# A helical minibinder against an Actinophytocola phosphohydrolase

The target was a phosphohydrolase from Actinophytocola, possibly a single domain of it, with this sequence: MRTFTLDDAIQLARRAHEGQLDKSGRPYIAHPLRVMGGVTGTHQRMTAVLHDVVEDTDVTLDDLARLGCPPEVLAAVAAISKEPDEPQQRYLDRVKANPIALAVKRADIADNMSADRMGRLDDATQERLRRKYHEALRHLDGQPSSS

The starting binder was a 94-residue miniprotein: MSKKEELAEKANDEMEHVNDNLPYGLDIKKLKEIVEEAAEEGEKNLEEVAKYIKKMADELFEEAEKQGLAKLSEKRKERILFALILYYKKLKAQ

The site was made largely of loops. On the target, one loop ran from E18 to G25, an acidic stretch spanned V54 to V59, and another loop ran from K82 to E86, while a helix presented R128, L129 and K132. The binder met this surface with helix 1, helix 4 and the loops adjoining them. Every structure and effect on binding described here is a computed prediction, and none was measured.

## The target's K82 to E86 loop and its neighbors

The first design made the edits R76->Y/F82->Q in helix 4. In the starting binder, R76 formed a salt bridge with the target's D56, and F82 lay against the target's P84 and D85. The pair was predicted to weaken binding. The tyrosine only grazed the target's E55 and D56, and the glutamine found no steady partner. Giving up a nonpolar contact with a proline ring is a plausible cost, but it could not be separated from the change at position 76.

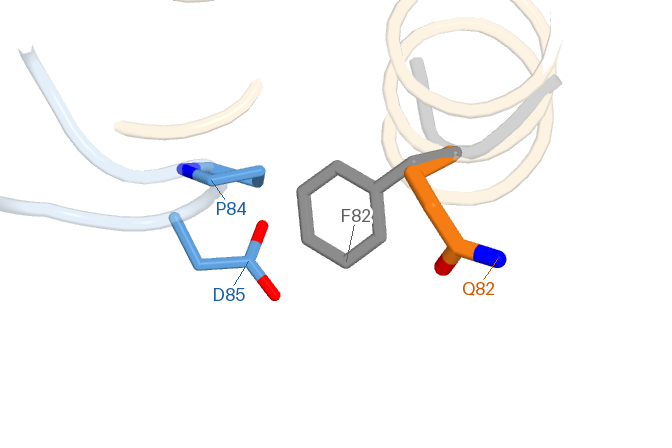
The binder's F82->Q edit beside target P84 and D85, with the old side chain in gray, the new one in orange and target residues in blue. Dashes in these pictures mark polar contacts in a single prediction; only those that persist from model to model count as bonds in the text.

In helix 1, E14->D/E16->Q altered two glutamates. The binder's E14 had paired with the target's K82 and hydrogen-bonded to the backbone of D85, while E16 rested on the target's R128 in a salt bridge. These edits were predicted to impair binding. Q16 still lay against R128 but had no charge to pair with it, and the shorter D14 lost its former contacts and sat near the like charge of D85. Either change might have been responsible.

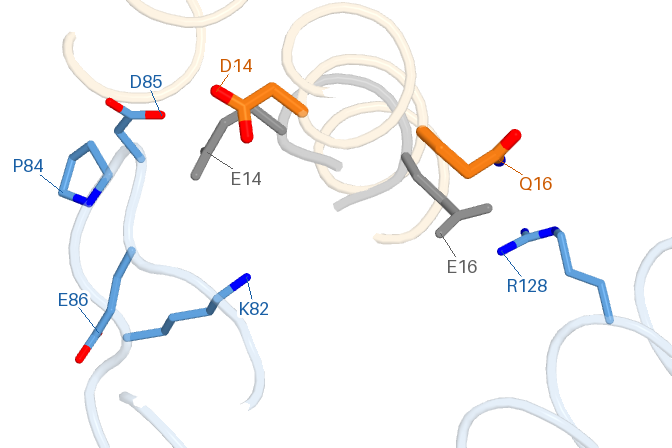
The binder's E14->D/E16->Q edits with target K82, P84, D85, E86 and R128.

D13->E lengthened a helix 1 side chain that had no steady contact with the target. Predicted binding stayed about the same. The glutamate just reached the target's E86, P87 and Q88, and the binder's E16 stopped resting on R128. Position 13 seemed too peripheral for the extra methylene to matter, and the starting sequence remained the best design so far.

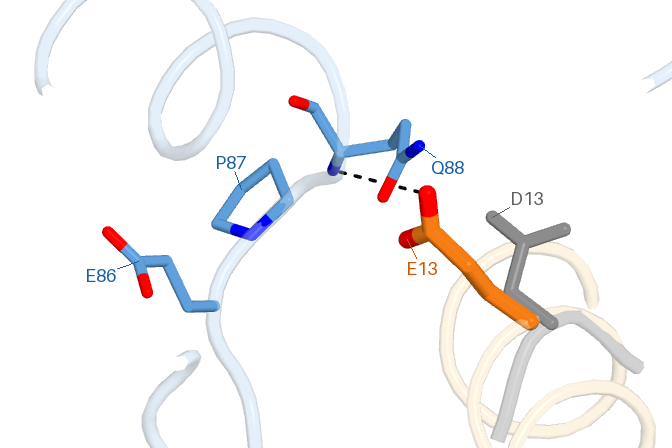
The binder's D13->E edit near target E86, P87 and Q88.

One helical turn earlier, K10->R replaced a lysine that only brushed the target's D85. This edit was predicted to strengthen binding greatly, and it was carried forward. R10 formed a salt bridge with D85. The charge had not changed, so the gain probably came from reach and geometry: arginine is a little longer, and its flat guanidinium group is well shaped to hydrogen-bond with a carboxylate.

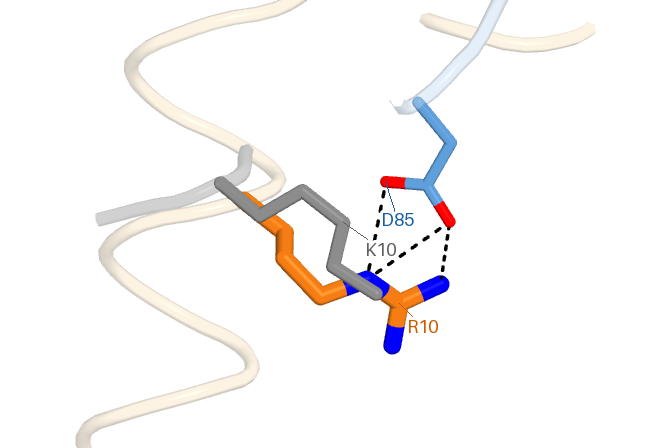
The binder's K10->R edit with target D85.

On that background, E14->N removed a neighboring negative charge. The binder's E14 now lay against the target's D85, bonded to its backbone but also close to its carboxylate. The prediction showed essentially no change in binding. N14 hydrogen-bonded to D85 without the repulsion, while the binder's F82 came away from the target's P84. Gains and losses may have canceled, and the glutamate stayed.

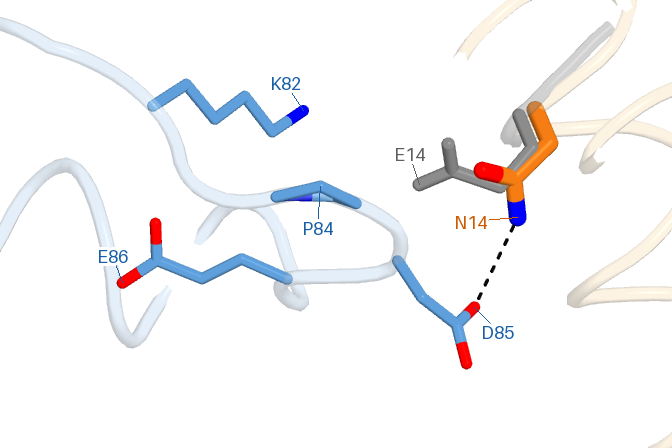
The binder's E14->N edit with target K82, P84, D85 and E86.

R79->A cut back a helix 4 arginine that rested on the target's P84 and hydrogen-bonded to the backbone of the target's K82, close to that lysine's positive charge. Binding was predicted to weaken. Alanine still touched P84 but could not make the hydrogen bond, and the binder's R10 traded its salt bridge with D85 for a backbone contact. A new salt bridge from the binder's R76 to the target's E55 did not compensate. The long side chain at 79 may have helped hold this loop in register with the binder.

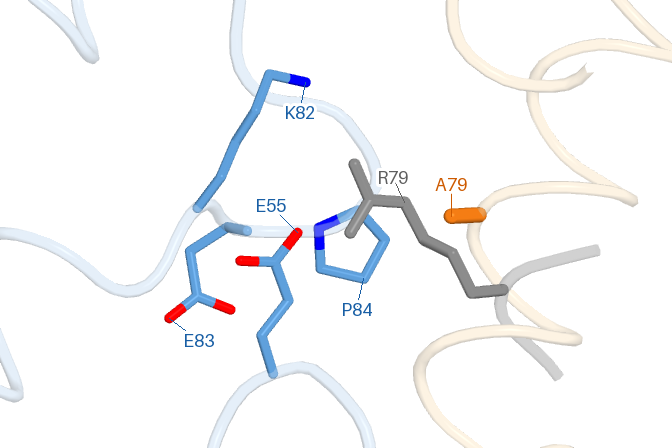
The binder's R79->A edit with target E55, K82, E83 and P84.

## The target's E18 to G25 loop and the acidic surfaces

Y24->E changed a residue in the loop after helix 1. The tyrosine lay across the target's S24 and G25, and its backbone hydrogen-bonded to that of the target's D22. The substitution was predicted to impair binding. Glutamate kept only the contact with S24, and even the backbone bond disappeared. A broad ring can lie flat on a serine-glycine stretch, and that support probably steadied the pairing of the two loops.

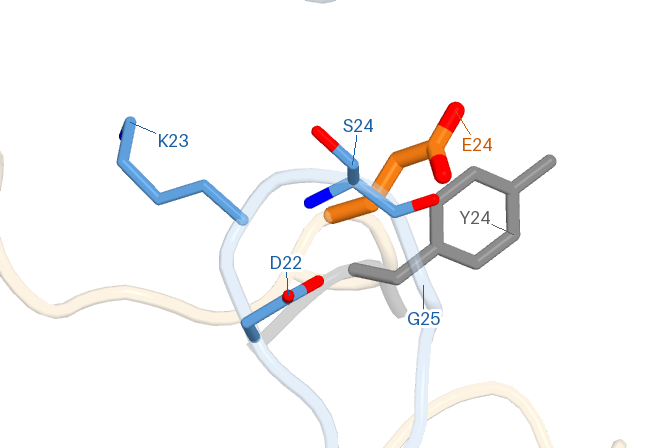
The binder's Y24->E edit with target D22, K23, S24 and G25.

Back in helix 4, F82->L exchanged the ring resting on the target's P84 and D85 for a branched aliphatic side chain. It made little difference to predicted binding. Leucine covered the same residues, and the binder's E14 regained its salt bridge with the target's K82. This spot appeared to accept nonpolar bulk whether or not it was aromatic. The best design so far still carried K10->R alone.

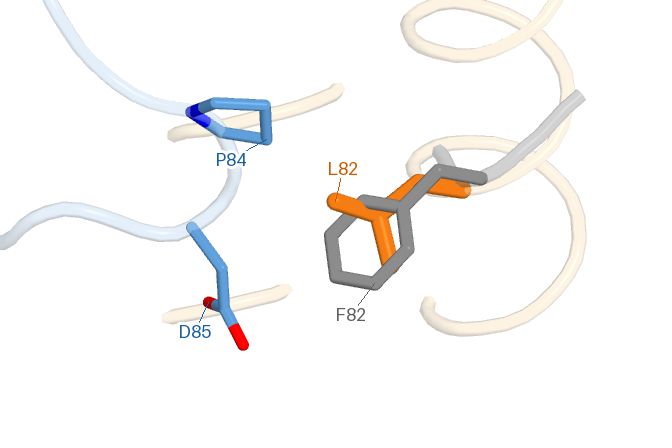
The binder's F82->L edit with target P84 and D85.

N21->K/R76->Q edited both binding helices. The binder's N21, at the end of helix 1, had no steady target contact, and R76 by this stage only grazed the target's D56. Together the edits were predicted to improve binding, and both were carried forward. K21 formed salt bridges with the target's D52, E55 and D56, while Q76 lay against D56 and hydrogen-bonded to the target's Q20. Placing an amine amid clustered carboxylates is an attractive explanation, but neither edit was tried alone, so the credit belongs to the pair.

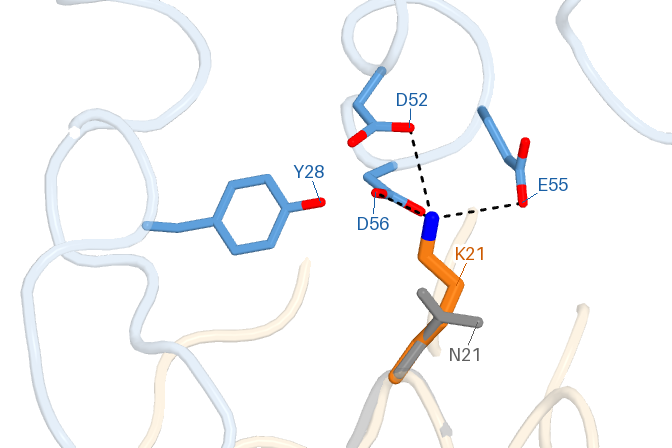
The binder's N21->K edit with target Y28, D52, E55 and D56.

Next to that lysine, L22->H replaced a loop leucine that made only glancing contact with the target's D22 and K23. The predicted result was weaker binding. Histidine had no steady target contact, the binder's P23 left the target's L21, and the binder's E14 no longer lay against D85. So little direct contact was at stake at position 22 that the effect was probably indirect, perhaps through the shape of the binder's loop.

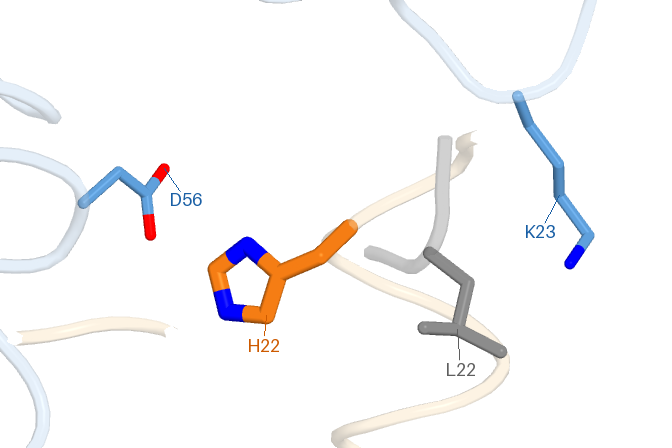
The binder's L22->H edit with target K23 and D56.

Y24->R/S73->V changed two separate binder loops. Y24 covered the target's K23, S24 and G25 and paired with the backbone of D22, while S73 hydrogen-bonded to the backbone of the target's D56 and touched T57. This design was predicted to impair binding severely. R24 kept the backbone pairing and bonded to the backbone of S24, but no longer covered K23 or G25. V73 touched T57 and D58 but had no hydroxyl to offer D56, and the binder's E74 lost its backbone bond to D58. Losing the ring and losing the hydroxyl may both have contributed.

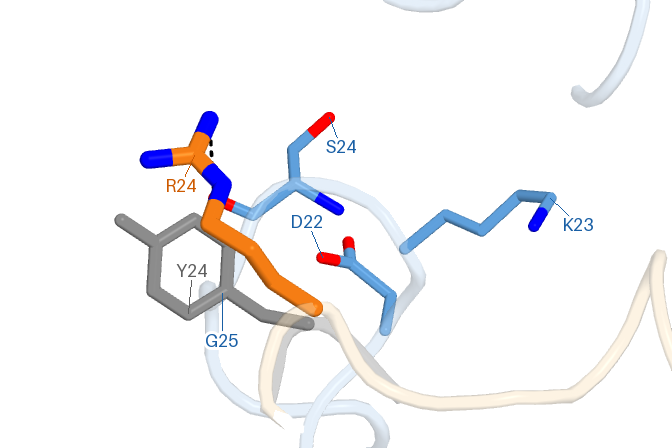
The binder's Y24->R edit with target D22, K23, S24 and G25.

## The end of helix 1 and the flanking contacts

N19->Q lengthened a binder residue whose contact was a backbone hydrogen bond to the target's K23. Binding was predicted to be much as before. Glutamine made the same bond, as one would expect when the main chain does the work, and the edit was not kept.

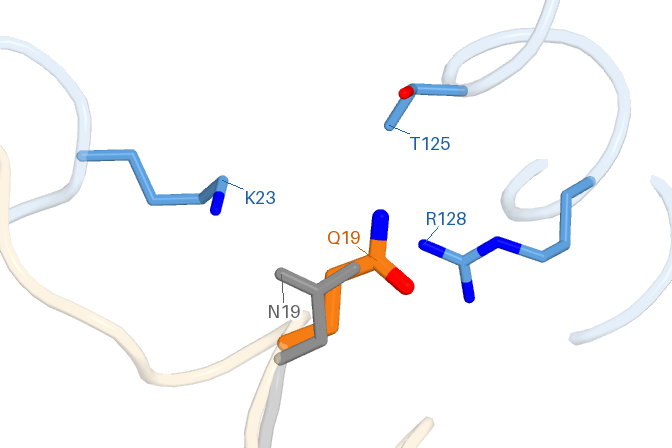
The binder's N19->Q edit with target K23, T125 and R128.

L22->M returned to the binder leucine that lightly touched the target's D22 and K23. Predicted binding hardly moved. Methionine just grazed K23. Set beside the histidine result, this suggested that a flexible, nonpolar side chain of roughly leucine's size suited the loop, although the target contacts themselves explained little.

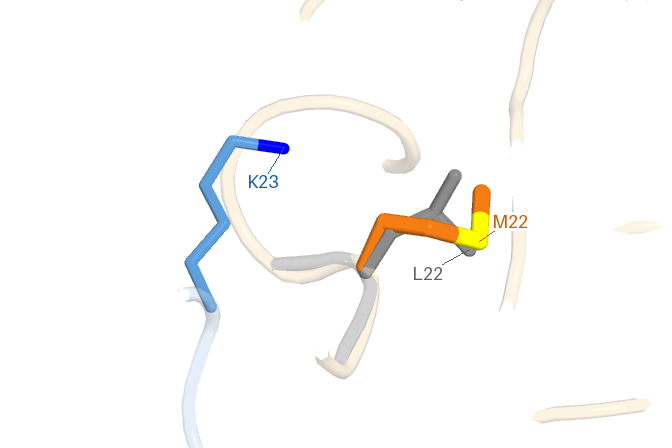
The binder's L22->M edit with target K23.

D20->M/L22->A combined a smaller side chain at that same lightly engaged position with replacement of the binder's D20, which formed salt bridges with the target's R128 and K132. A large loss of binding was predicted. M20 lay against the target's L129 but left both basic residues without their partner, while A22 still brushed D22 and K23. The lost charge pairing is the more obvious suspect, though shrinking residue 22 could also have unsettled the loop.

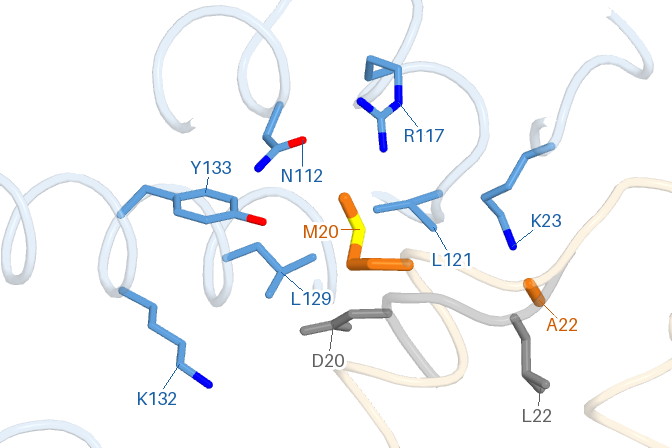
The binder's D20->M/L22->A edits with target K23, N112, R117, L121, L129, K132 and Y133.

In the design with R10->M/K71->R, the outgoing arginine had paired with the target's D85, and the outgoing lysine had touched the target's G19 and hydrogen-bonded to the backbone of E18. The combination was predicted to weaken binding. R71 preserved the lysine's contacts and added a bond to the backbone of the target's A16, whereas M10 could only rest against D85. Given the earlier gain from K10->R, the missing salt bridge was the likelier cause.

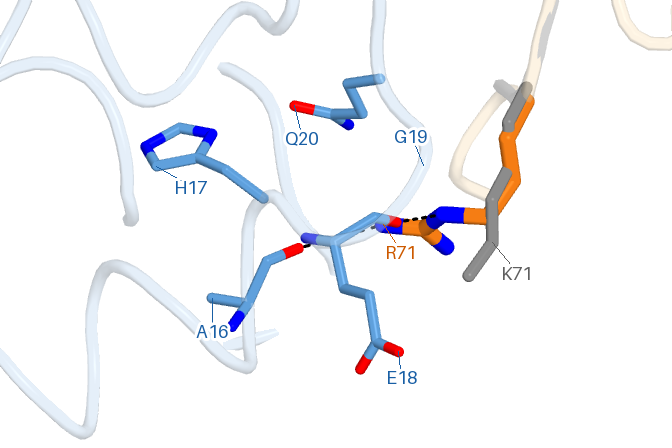
The binder's K71->R edit with target A16, H17, E18, G19 and Q20.

N19->P/L86->F changed the binder residue whose backbone bonded to the target's K23, along with a helix 4 leucine that only skimmed the target's D85. These edits were predicted to impair binding drastically. The binder could not be placed on the target with confidence, so no new contacts could be read. Proline may have distorted the end of helix 1, which carried D20 and K21, but the bulkier residue at 86 could not be excluded as a cause.

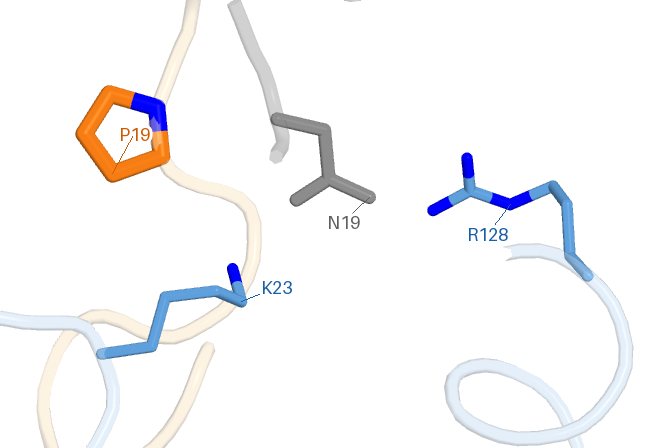
The binder's N19->P edit with target K23 and R128, the variant being laid onto the earlier design's pose.

E74->K reversed the charge at the start of helix 4, where the binder's backbone hydrogen-bonded to the target's D58. This was predicted to leave binding about the same. K74 kept that bond and formed no salt bridge, so the contact seemed indifferent to side-chain charge even beside an aspartate. The edit was not kept.

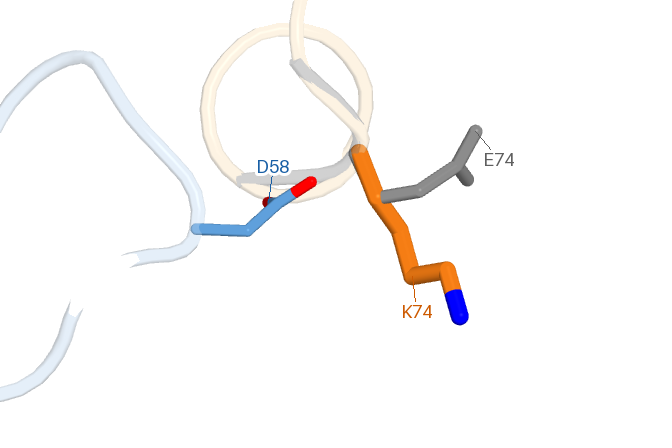
The binder's E74->K edit with target D58.

## What the target favors

The best design overall carried K10->R/N21->K/R76->Q and was predicted, with a confidently modelled interface, to bind far better than the starting binder. Its sequence was: MSKKEELAERANDEMEHVNDKLPYGLDIKKLKEIVEEAAEEGEKNLEEVAKYIKKMADELFEEAEKQGLAKLSEKQKERILFALILYYKKLKAQ

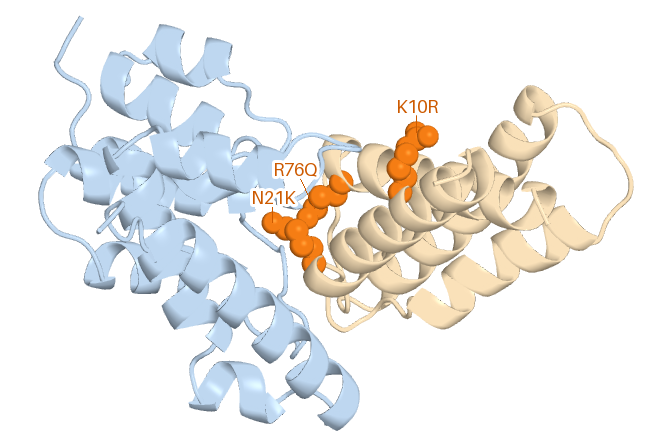
The whole final complex, with the target in pale blue, the binder in pale orange and the side chains that differ from the start as orange spheres.

The predictions favored charges placed where they could reach a partner. That meant arginine at binder position 10 for the target's D85, and lysine at 21 for the target's D52, E55 and D56, the latter tested only together with glutamine at 76. Aspartate at 20, facing the target's R128 and K132, also looked worth keeping.

Along the target's loops, the predictions favored shape and hydrogen bonds to the backbone. The binder's Y24 covered the target's K23 to G25, R79 bonded to the backbone of the target's K82, and phenylalanine or leucine at 82 rested on P84. The binder's K71, S73 and K75 bonded to target backbone near E18 and from V54 to V59, while H17 reached the target's E55 and P23 rested on L21. None of these last five was edited alone, so their importance rests mainly on the modelled structure.

Binder positions 13, 14, 19 and 74 each tolerated a substitution with no predicted gain. The predictions argued against glutamate at 24, histidine at 22 and alanine at 79. With less certainty, because these came in paired edits, they also argued against removing the charge at 10 or 20, replacing the hydroxyl at 73, making 82 polar, or putting proline into the end of helix 1.